# Antibody variants against a Sutterellaceae rubredoxin

Target, rubredoxin from Sutterellaceae: MAQETIDRLLDRLNRERIGAETKMQCKVCWYVYDPKQGCEEFDIAPDTPFYDLPDFFTCPGCGNEKAGFIPLNSDEEPAQ

Starting antibody Fv, with heavy (HC) and light (LC) chains each numbered sequentially: VH: QITLKESGPTLVKPTQTLTLTCTFSGFSSDAQGYADSWIRQPPGKALEWLASIFWKGKTKYNPSLKSRLTVTKDTSKNQVVLTMTNMDPVDTATYYCARSEDRKIGYWGQGTLVTVSS VL: DIQMTQSPSSLSTSVGDRVTITCRASQDIYNRLAWYQQKPGKAPKLLIYDASSLQSGVASRFSGSGSGTDFTFTISSLQPEDVATYFCQQTSSDDWTFGQGTKLEIK

Here is the predicted structure of the unmutated complex.
């Protein structure tokens, strides 16, 4: 597949896996990224989905990398 | 073999400062993404988290005890040290060190009972 | 901080019985809950993490369920070696809190 096409596919899959309002918690510590609040330390505006955060984003609580965050709602019933 | 061992005094008088050391063995020297914690358990009561120190050196403390606690880390000695000031008989407990990975506490020391008494 | 209320405080039942212990959080902790077994004079042993995931090496008769504020720990068929105190821990916030425990005995 062309590189551009692969990038679009990966972005769509990430958006389908992680909702725009999904809170994400650091795997190592307890910091929670809330999209509605953003993250002032990294100049991330409110209403920014986790999947739009830069790859260099790190946990403000412990310094863990972005890949080390997990969804808080992964085991909950979907909202109706 | 992975082990955690608490060491320090088992008897402390009221108002004294408690210093406990946890020595870690069998962990990789370049391990990342973990936290080392101190947790205590008064006889017959619930566990109470005291403090954590992360692999990059950031610390977190139980808010109700924060003014009395300091946790430090010496990576060259594989040691984490808890200092707790102004000890009181209500602080009598078994003190555990522990290591968590992915926020699960999979490694615990054997615990050391610290009695605070005149 | 997040209060964890566990019930019952003690339970006496027979070998082979199904055991159910509950844990309630004072606020939404999603699935961020662990269950531990602790025998007298020993360090806690992790059984269940993230509400329902079984820790490696733990017997399949142990299970957990729930999300949000209400969680359940189950032993499907009680064995003699399961005599212990069981307690929950929320792993949702940076000030970890534990339930006070359920002492399980065999009558």
């Amino acid at each position: 597949m062309a590189q551009e096409t692969i990038d679009r596919l990966l972005d769509r899959l990430n958006r389908e896996r992680i909702g725009a309002e999904t809170k994400m918690q650091c795997k190592v510590c307890w910091y929670v990224y809330d999209p509605k609040q953003g993250c002032e330390e990294f100049d991330i505006a409110p209403d920014t989905p986790f999947y739009d955060l830069p790859d260099f984003f790190t946990c403000p609580g412990c310094g863990n990398e972005k890949a080390g965050f997990i969804p808080l709602n992964s085991d909950e019933e979907p909202a109706q | 073999q992975i082990t955690l061992k608490e060491s320090g005094p088992t008897l402390v008088k009221p108002t004294q400062t408690l210093t406990l050391t946890c020595t870690f063995s069998g962990f990789s020297s370049d391990a990342q993404g973990y936290a080392d914690s101190w947790i205590r358990q008064p006889p017959g009561k619930a566990l109470e988290w005291l403090a954590s120190i992360f692999w990059k050196g950031k610390t977190k403390y139980n808010p109700s005890l924060k003014s009395r606690l300091t946790v430090t880390k010496d990576t060259s000695k594989n040691q984490v040290v808890l200092t707790m000031t102004n000890m009181d008989p209500v602080d009598t407990a078994t003190y555990y060190c522990a290591r968590s990975e992915d926020r699960k506490i999979g490694y615990w020391g054997q615990g050391t009972l610290v009695t605070v008494s005149s | 901080d997040i209060q964890m209320t566990q019930s019952p405080s003690s339970l006496s039942t027979s070998v082979g019985d199904r055991v159910t212990i509950t844990c309630r959080a004072s606020q939404d902790i999603y699935n961020r809950l662990a269950w531990y077994q602790q025998k007298p004079g020993k360090a806690p042993k992790l059984l269940i993490y993230d509400a329902s995931s079984l820790q490696s090496g733990v017997a399949s008769r142990f299970s957990g369920s729930g999300s949000g504020t209400d969680f359940t720990f189950t032993i499907s068929s009680l064995q003699p070696e399961d005599v212990a105190t069981y307690f929950c821990q929320q792993t949702s916030s940076d000030d970890w809190t534990f339930g006070q425990g359920t002492k399980l005995e065999i009558k």

All structures and binding outcomes here are computed predictions, not measurements.

## HC Lys104Gln + LC Ser92Leu

HC Lys104 has no consistent target contact, while the LC Ser92 backbone hydrogen-bonds to target Gln25. The variant ranks level with the start, which remains the running best. Leu92 keeps that bond and reaches target Leu72, and Gln104 grazes target Trp30, without net benefit.

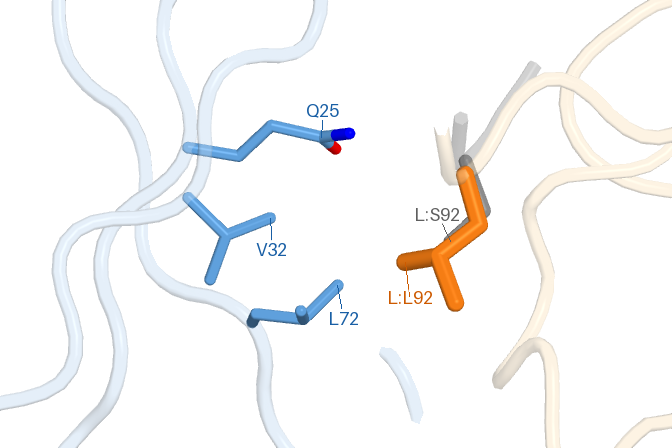
LC Ser92Leu, with the old side chain gray, the new one orange, and target Gln25, Val32 and Leu72 blue. In every panel, a dashed line is a polar contact in that particular model; a bond that most other predictions lack is treated as absent in the text.

## LC Tyr30Ser

LC Tyr30, in CDR-L1, rests against target Leu72. Serine makes a poorer predicted binder. The variant cannot be placed reliably on the target, so lost ring packing is only a plausible explanation.

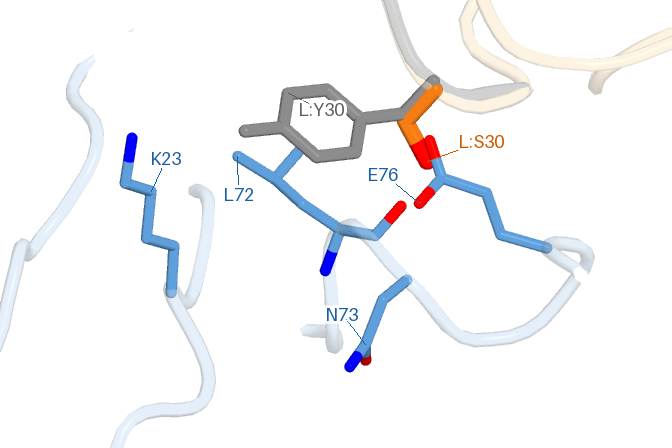
LC Tyr30Ser overlaid on the earlier pose, near target Lys23, Leu72 and Asn73.

## HC Ser52Trp

HC Ser52, in CDR-H2, just brushes target Trp30. The swap leaves the ranking essentially unchanged and is dropped. The new ring lies against Trp30, but HC Phe54 loses its contact there, suggesting that one aromatic simply replaces another.

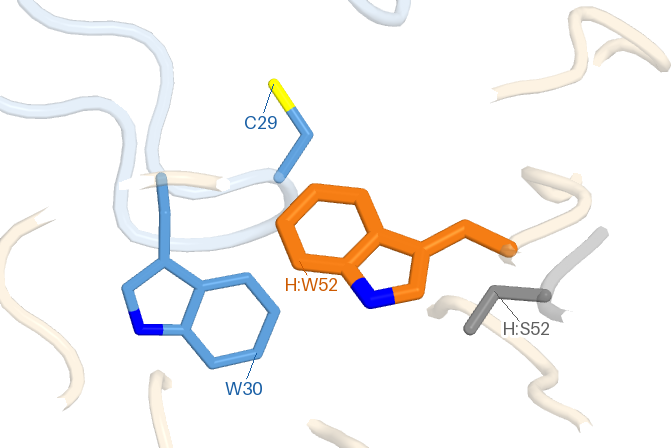
HC Ser52Trp beside target Cys29 and Trp30.

## LC Trp96Ile

LC Trp96, in CDR-L3, presses against target Trp30. With isoleucine, the variant ranks higher and becomes the running best. Ile96 still meets Trp30, and LC Thr91 joins it as HC Phe54 loses that contact. A smaller hydrophobic side chain may let the loop settle better around the target's indole ring.

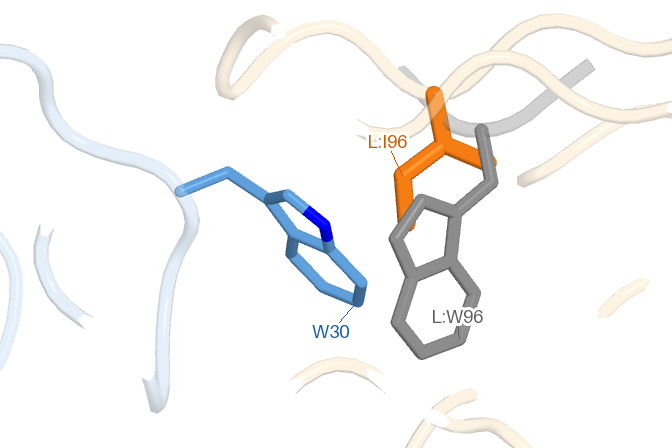
LC Trp96Ile beside target Trp30.

## LC Asp94Gly

In the running best, LC Asp94 contacts target Trp30 and Tyr31. Glycine is superior by the score and is carried forward. It only skims target Cys29 and Trp30, while LC Arg32 gains contact with target Ile70. Removing a charge beside aromatic rings, or freeing the loop backbone, could explain the gain.

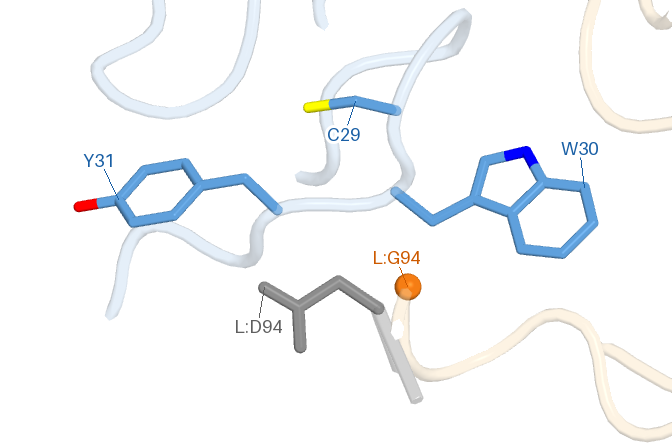
LC Asp94Gly with target Cys29, Trp30 and Tyr31.

## LC Tyr30Trp + LC Ser93Lys

LC Tyr30 now hydrogen-bonds to target Lys23 and touches Leu72 and Ser74; LC Ser93 grazes target Gln25 and Trp30. The pair ranks lower. Of the tyrosine's partners, the new tryptophan keeps only Leu72, and Lys93 stays peripheral. Those losses may be responsible, though neither swap is tested alone.

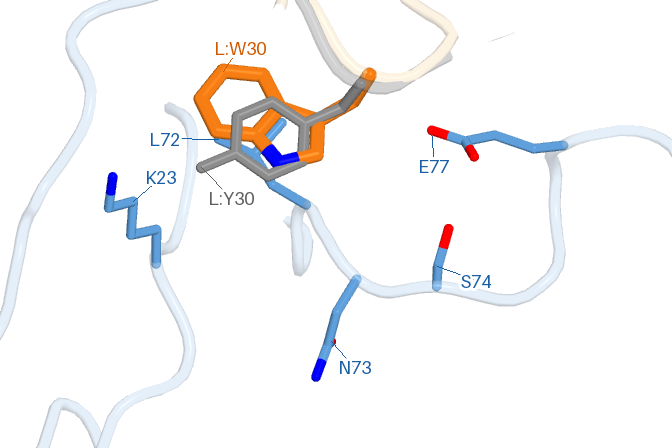
LC Tyr30Trp near target Lys23, Leu72, Asn73 and Ser74.

## HC Trp55Tyr + LC Arg32Asn

HC Trp55 covers target Val28, Cys62 and Asn64. LC Arg32 lies against target Ile70 and Leu72 and hydrogen-bonds to Gln25 and the Pro71 backbone. This variant is inferior by the score. Tyr55 keeps Val28 and bonds to Asn64, but Asn32 trades all the arginine's partners for target Trp30. Its shorter reach is one possible cause.

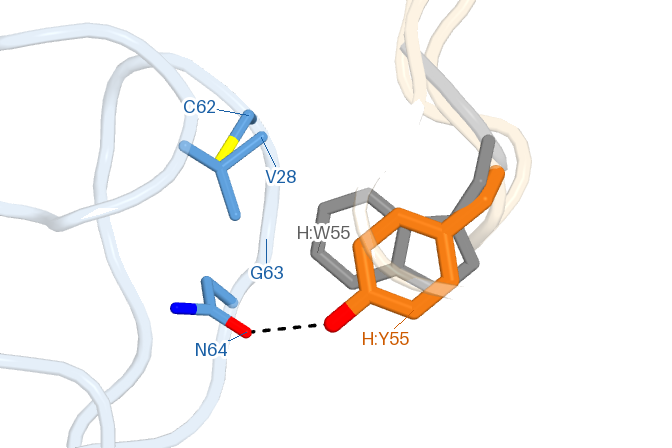
HC Trp55Tyr with target Val28, Cys62, Gly63 and Asn64.

## LC Ser92Thr

LC Ser92 holds target Gln25 through a backbone hydrogen bond. Threonine ranks far lower. The bond disappears and the binder shifts, leaving Thr92 faintly touching target Cys29 and Trp30. Since leucine preserved the bond, the likely problem is branching right next to the backbone rather than size.

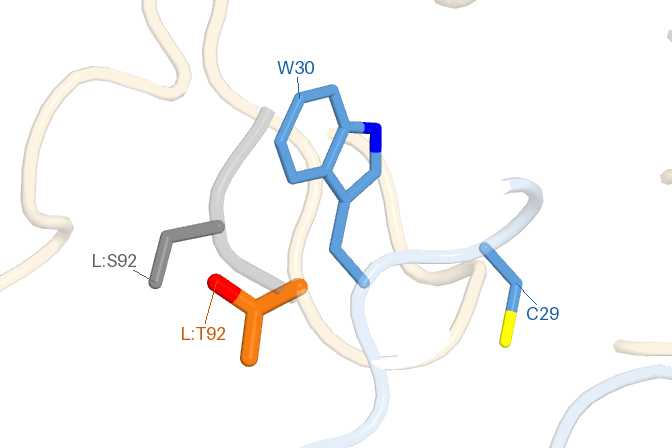
LC Ser92Thr near target Cys29 and Trp30, with the old binder overlaid on the new pose.

## HC Asp102Glu

HC Asp102, in CDR-H3, makes only glancing contact with target Lys27. Lengthening it yields a poorer predicted binder. Glu102 forms a salt bridge with Lys27, while LC Arg32 loses target Ile70. The contacts do not clearly explain the decline, but they show that an added charge pair need not help.

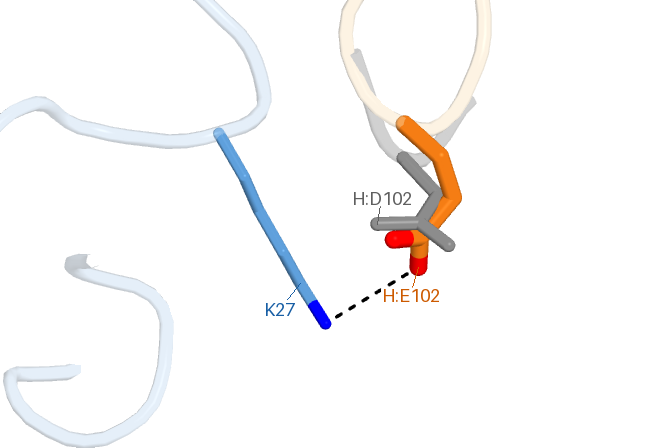
HC Asp102Glu beside target Lys27.

## HC Gly33Asp + LC Ser92Tyr

HC Gly33, in CDR-H1, scarcely reaches target Val28, and LC Ser92 has its backbone bond to target Gln25. Together the swaps rank higher, and both enter the running best.

Asp33 nestles against target Lys27 and Val28, forming a salt bridge to Lys27 and a hydrogen bond to Asn64. Tyr92 retains the backbone bond, covers target Val32 and Leu72, and hydrogen-bonds to Lys23. Charge pairing, added hydrophobic contact or both could account for the gain.

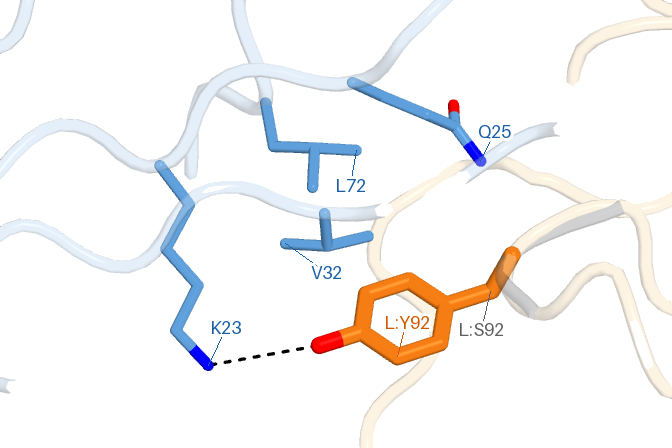
LC Ser92Tyr with target Lys23, Gln25, Val32 and Leu72.

## LC Tyr30Phe + LC Tyr92Leu

Both tyrosines touch target Lys23 and Leu72; Tyr30 also meets target Asn73, and Tyr92 target Gln25 and Val32. The variant is comparable by the score, so the tyrosines stay. The replacements give up Lys23 and Val32 but keep the other partners, suggesting that those two contacts are dispensable.

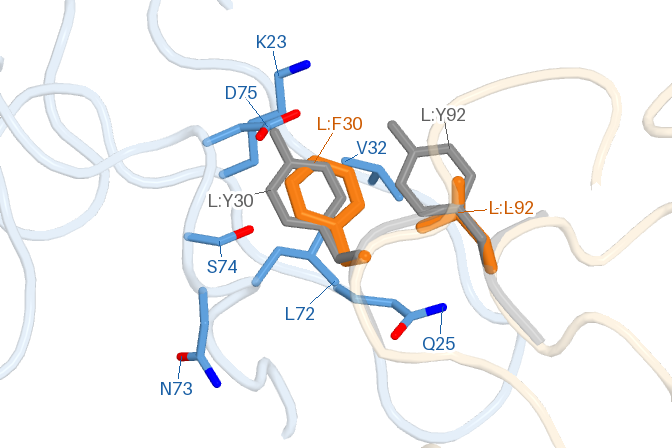
LC Tyr30Phe + LC Tyr92Leu near target Lys23, Gln25, Val32, Leu72 and Asn73.

## HC Tyr34Ser + LC Ser93Arg

HC Tyr34 lightly touches target Val28, as LC Ser93 does target Gln25 and Trp30. Predicted binding is about the same, and neither swap is kept. Ser34 remains marginal and Arg93 reaches target Val32, a gain perhaps offset by lost HC hydrogen bonds to target Lys27 and Asn64.

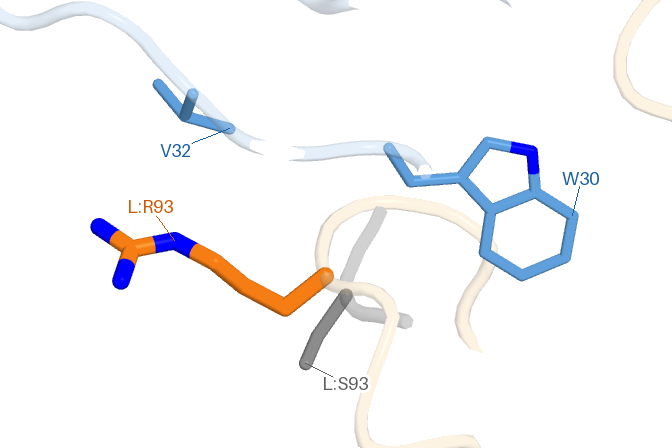
LC Ser93Arg beside target Trp30 and Val32.

## HC Phe54Tyr + HC Arg103Phe

HC Phe54 sits on target Val28, Cys29 and Cys62. HC Arg103 lies along target Gln25, Lys27, Trp30 and Ile70, with a backbone-to-backbone hydrogen bond to Lys27. The result is a better predicted binder and the new running best.

Tyr54 keeps the same partners. Phe103 adds target Cys26 to the arginine's packing, and HC Asp102 takes over the backbone bond. A rigid ring may suit this partly hydrophobic patch better than a flexible cation, although the gain belongs to the pair.

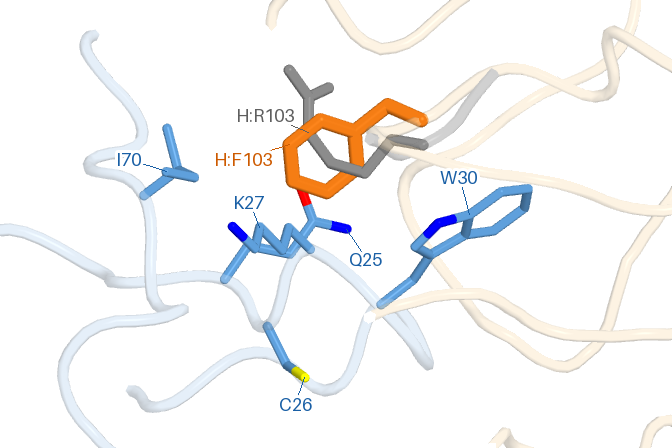
HC Arg103Phe with target Gln25, Cys26, Lys27, Trp30 and Ile70.

## HC Ser100Tyr + HC Phe103Met

HC Ser100 skims target Trp30, while HC Phe103 spans target Gln25, Cys26, Lys27, Trp30 and Ile70. The combination ranks lower. Tyr100 rests against Trp30, but Met103 misses Cys26, and HC Asp102 loses its backbone bond. Either losing the ring at 103 or crowding at 100 could be the cause.

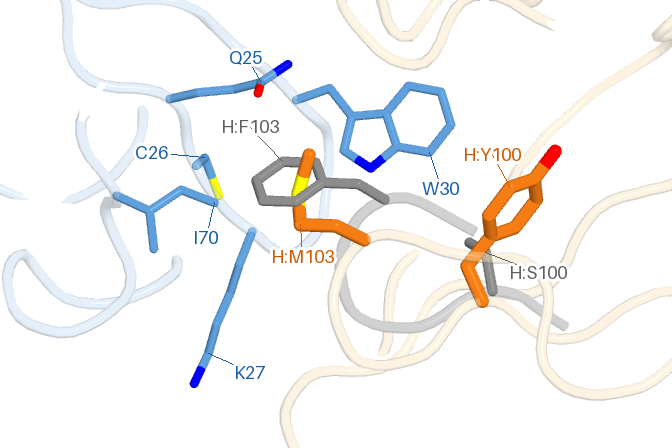
HC Ser100Tyr + HC Phe103Met with target Gln25, Cys26, Lys27, Trp30 and Ile70.

## HC Phe103Tyr

HC Phe103 occupies that same patch, from target Gln25 across to Ile70. Tyrosine ranks about equally, so phenylalanine stays. Tyr103 preserves the packing and adds a hydrogen bond to the Gln25 backbone, which may only repay the cost of taking a polar group out of water.

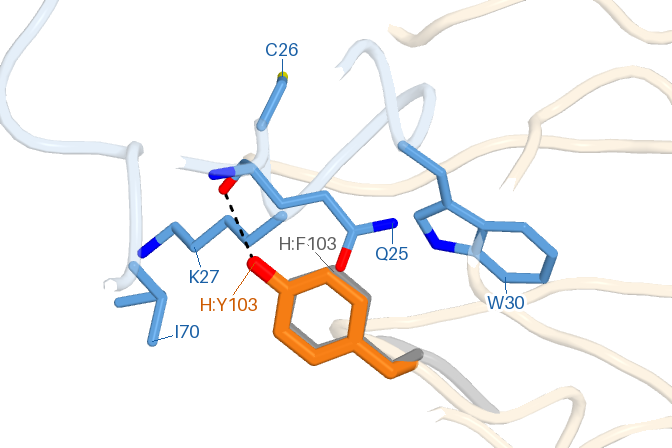
HC Phe103Tyr with target Gln25, Cys26, Lys27, Trp30 and Ile70.

## The overall best

The best design carries HC Gly33Asp + HC Phe54Tyr + HC Arg103Phe + LC Ser92Tyr + LC Asp94Gly + LC Trp96Ile. It ranks far higher than the start, and its interface is predicted with confidence.

Its sequence: VH: QITLKESGPTLVKPTQTLTLTCTFSGFSSDAQDYADSWIRQPPGKALEWLASIYWKGKTKYNPSLKSRLTVTKDTSKNQVVLTMTNMDPVDTATYYCARSEDFKIGYWGQGTLVTVSS VL: DIQMTQSPSSLSTSVGDRVTITCRASQDIYNRLAWYQQKPGKAPKLLIYDASSLQSGVASRFSGSGSGTDFTFTISSLQPEDVATYFCQQTYSGDITFGQGTKLEIK

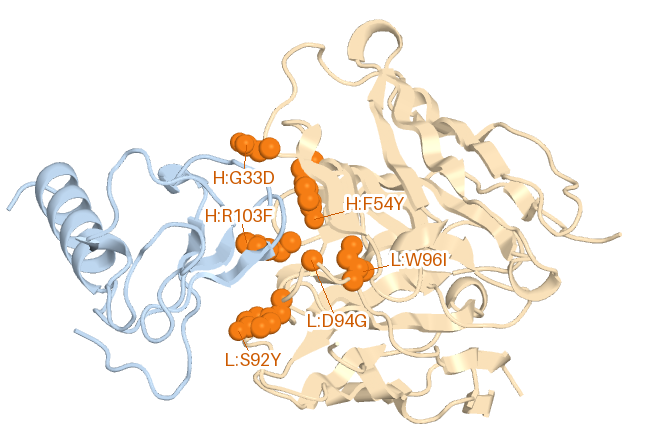
The whole final complex, with the target pale blue, the binder pale orange and side chains that differ from the start as orange spheres.

## What this target wants from a binder

Around target Trp30, the predictions favor hydrophobic fit over bulk: isoleucine at LC 96, supported by LC Thr91, and glycine at LC 94. Phenylalanine or tyrosine suits HC 103, between target Trp30 and Ile70.

Along target Lys27, Val28 and the Pro60 to Asn64 loop, the favored design combines an acid at HC 33, aromatics at HC 54 and 55, and lysines at HC 56 and 58 that bond to the target backbone.

Near target Gln25 and Leu72, the predictions favor tyrosine or phenylalanine at LC 30, a long arginine at LC 32, and a residue at LC 92 that preserves the backbone bond, such as tyrosine or leucine.

They argue most strongly against threonine at LC 92, and also against serine at LC 30 and glutamate at HC 102. LC Tyr30Trp, LC Arg32Asn and HC Phe103Met are suspect, though each is seen only alongside another swap. Extra aromatic bulk at HC 52 or 100 brings no predicted gain in the variants tried.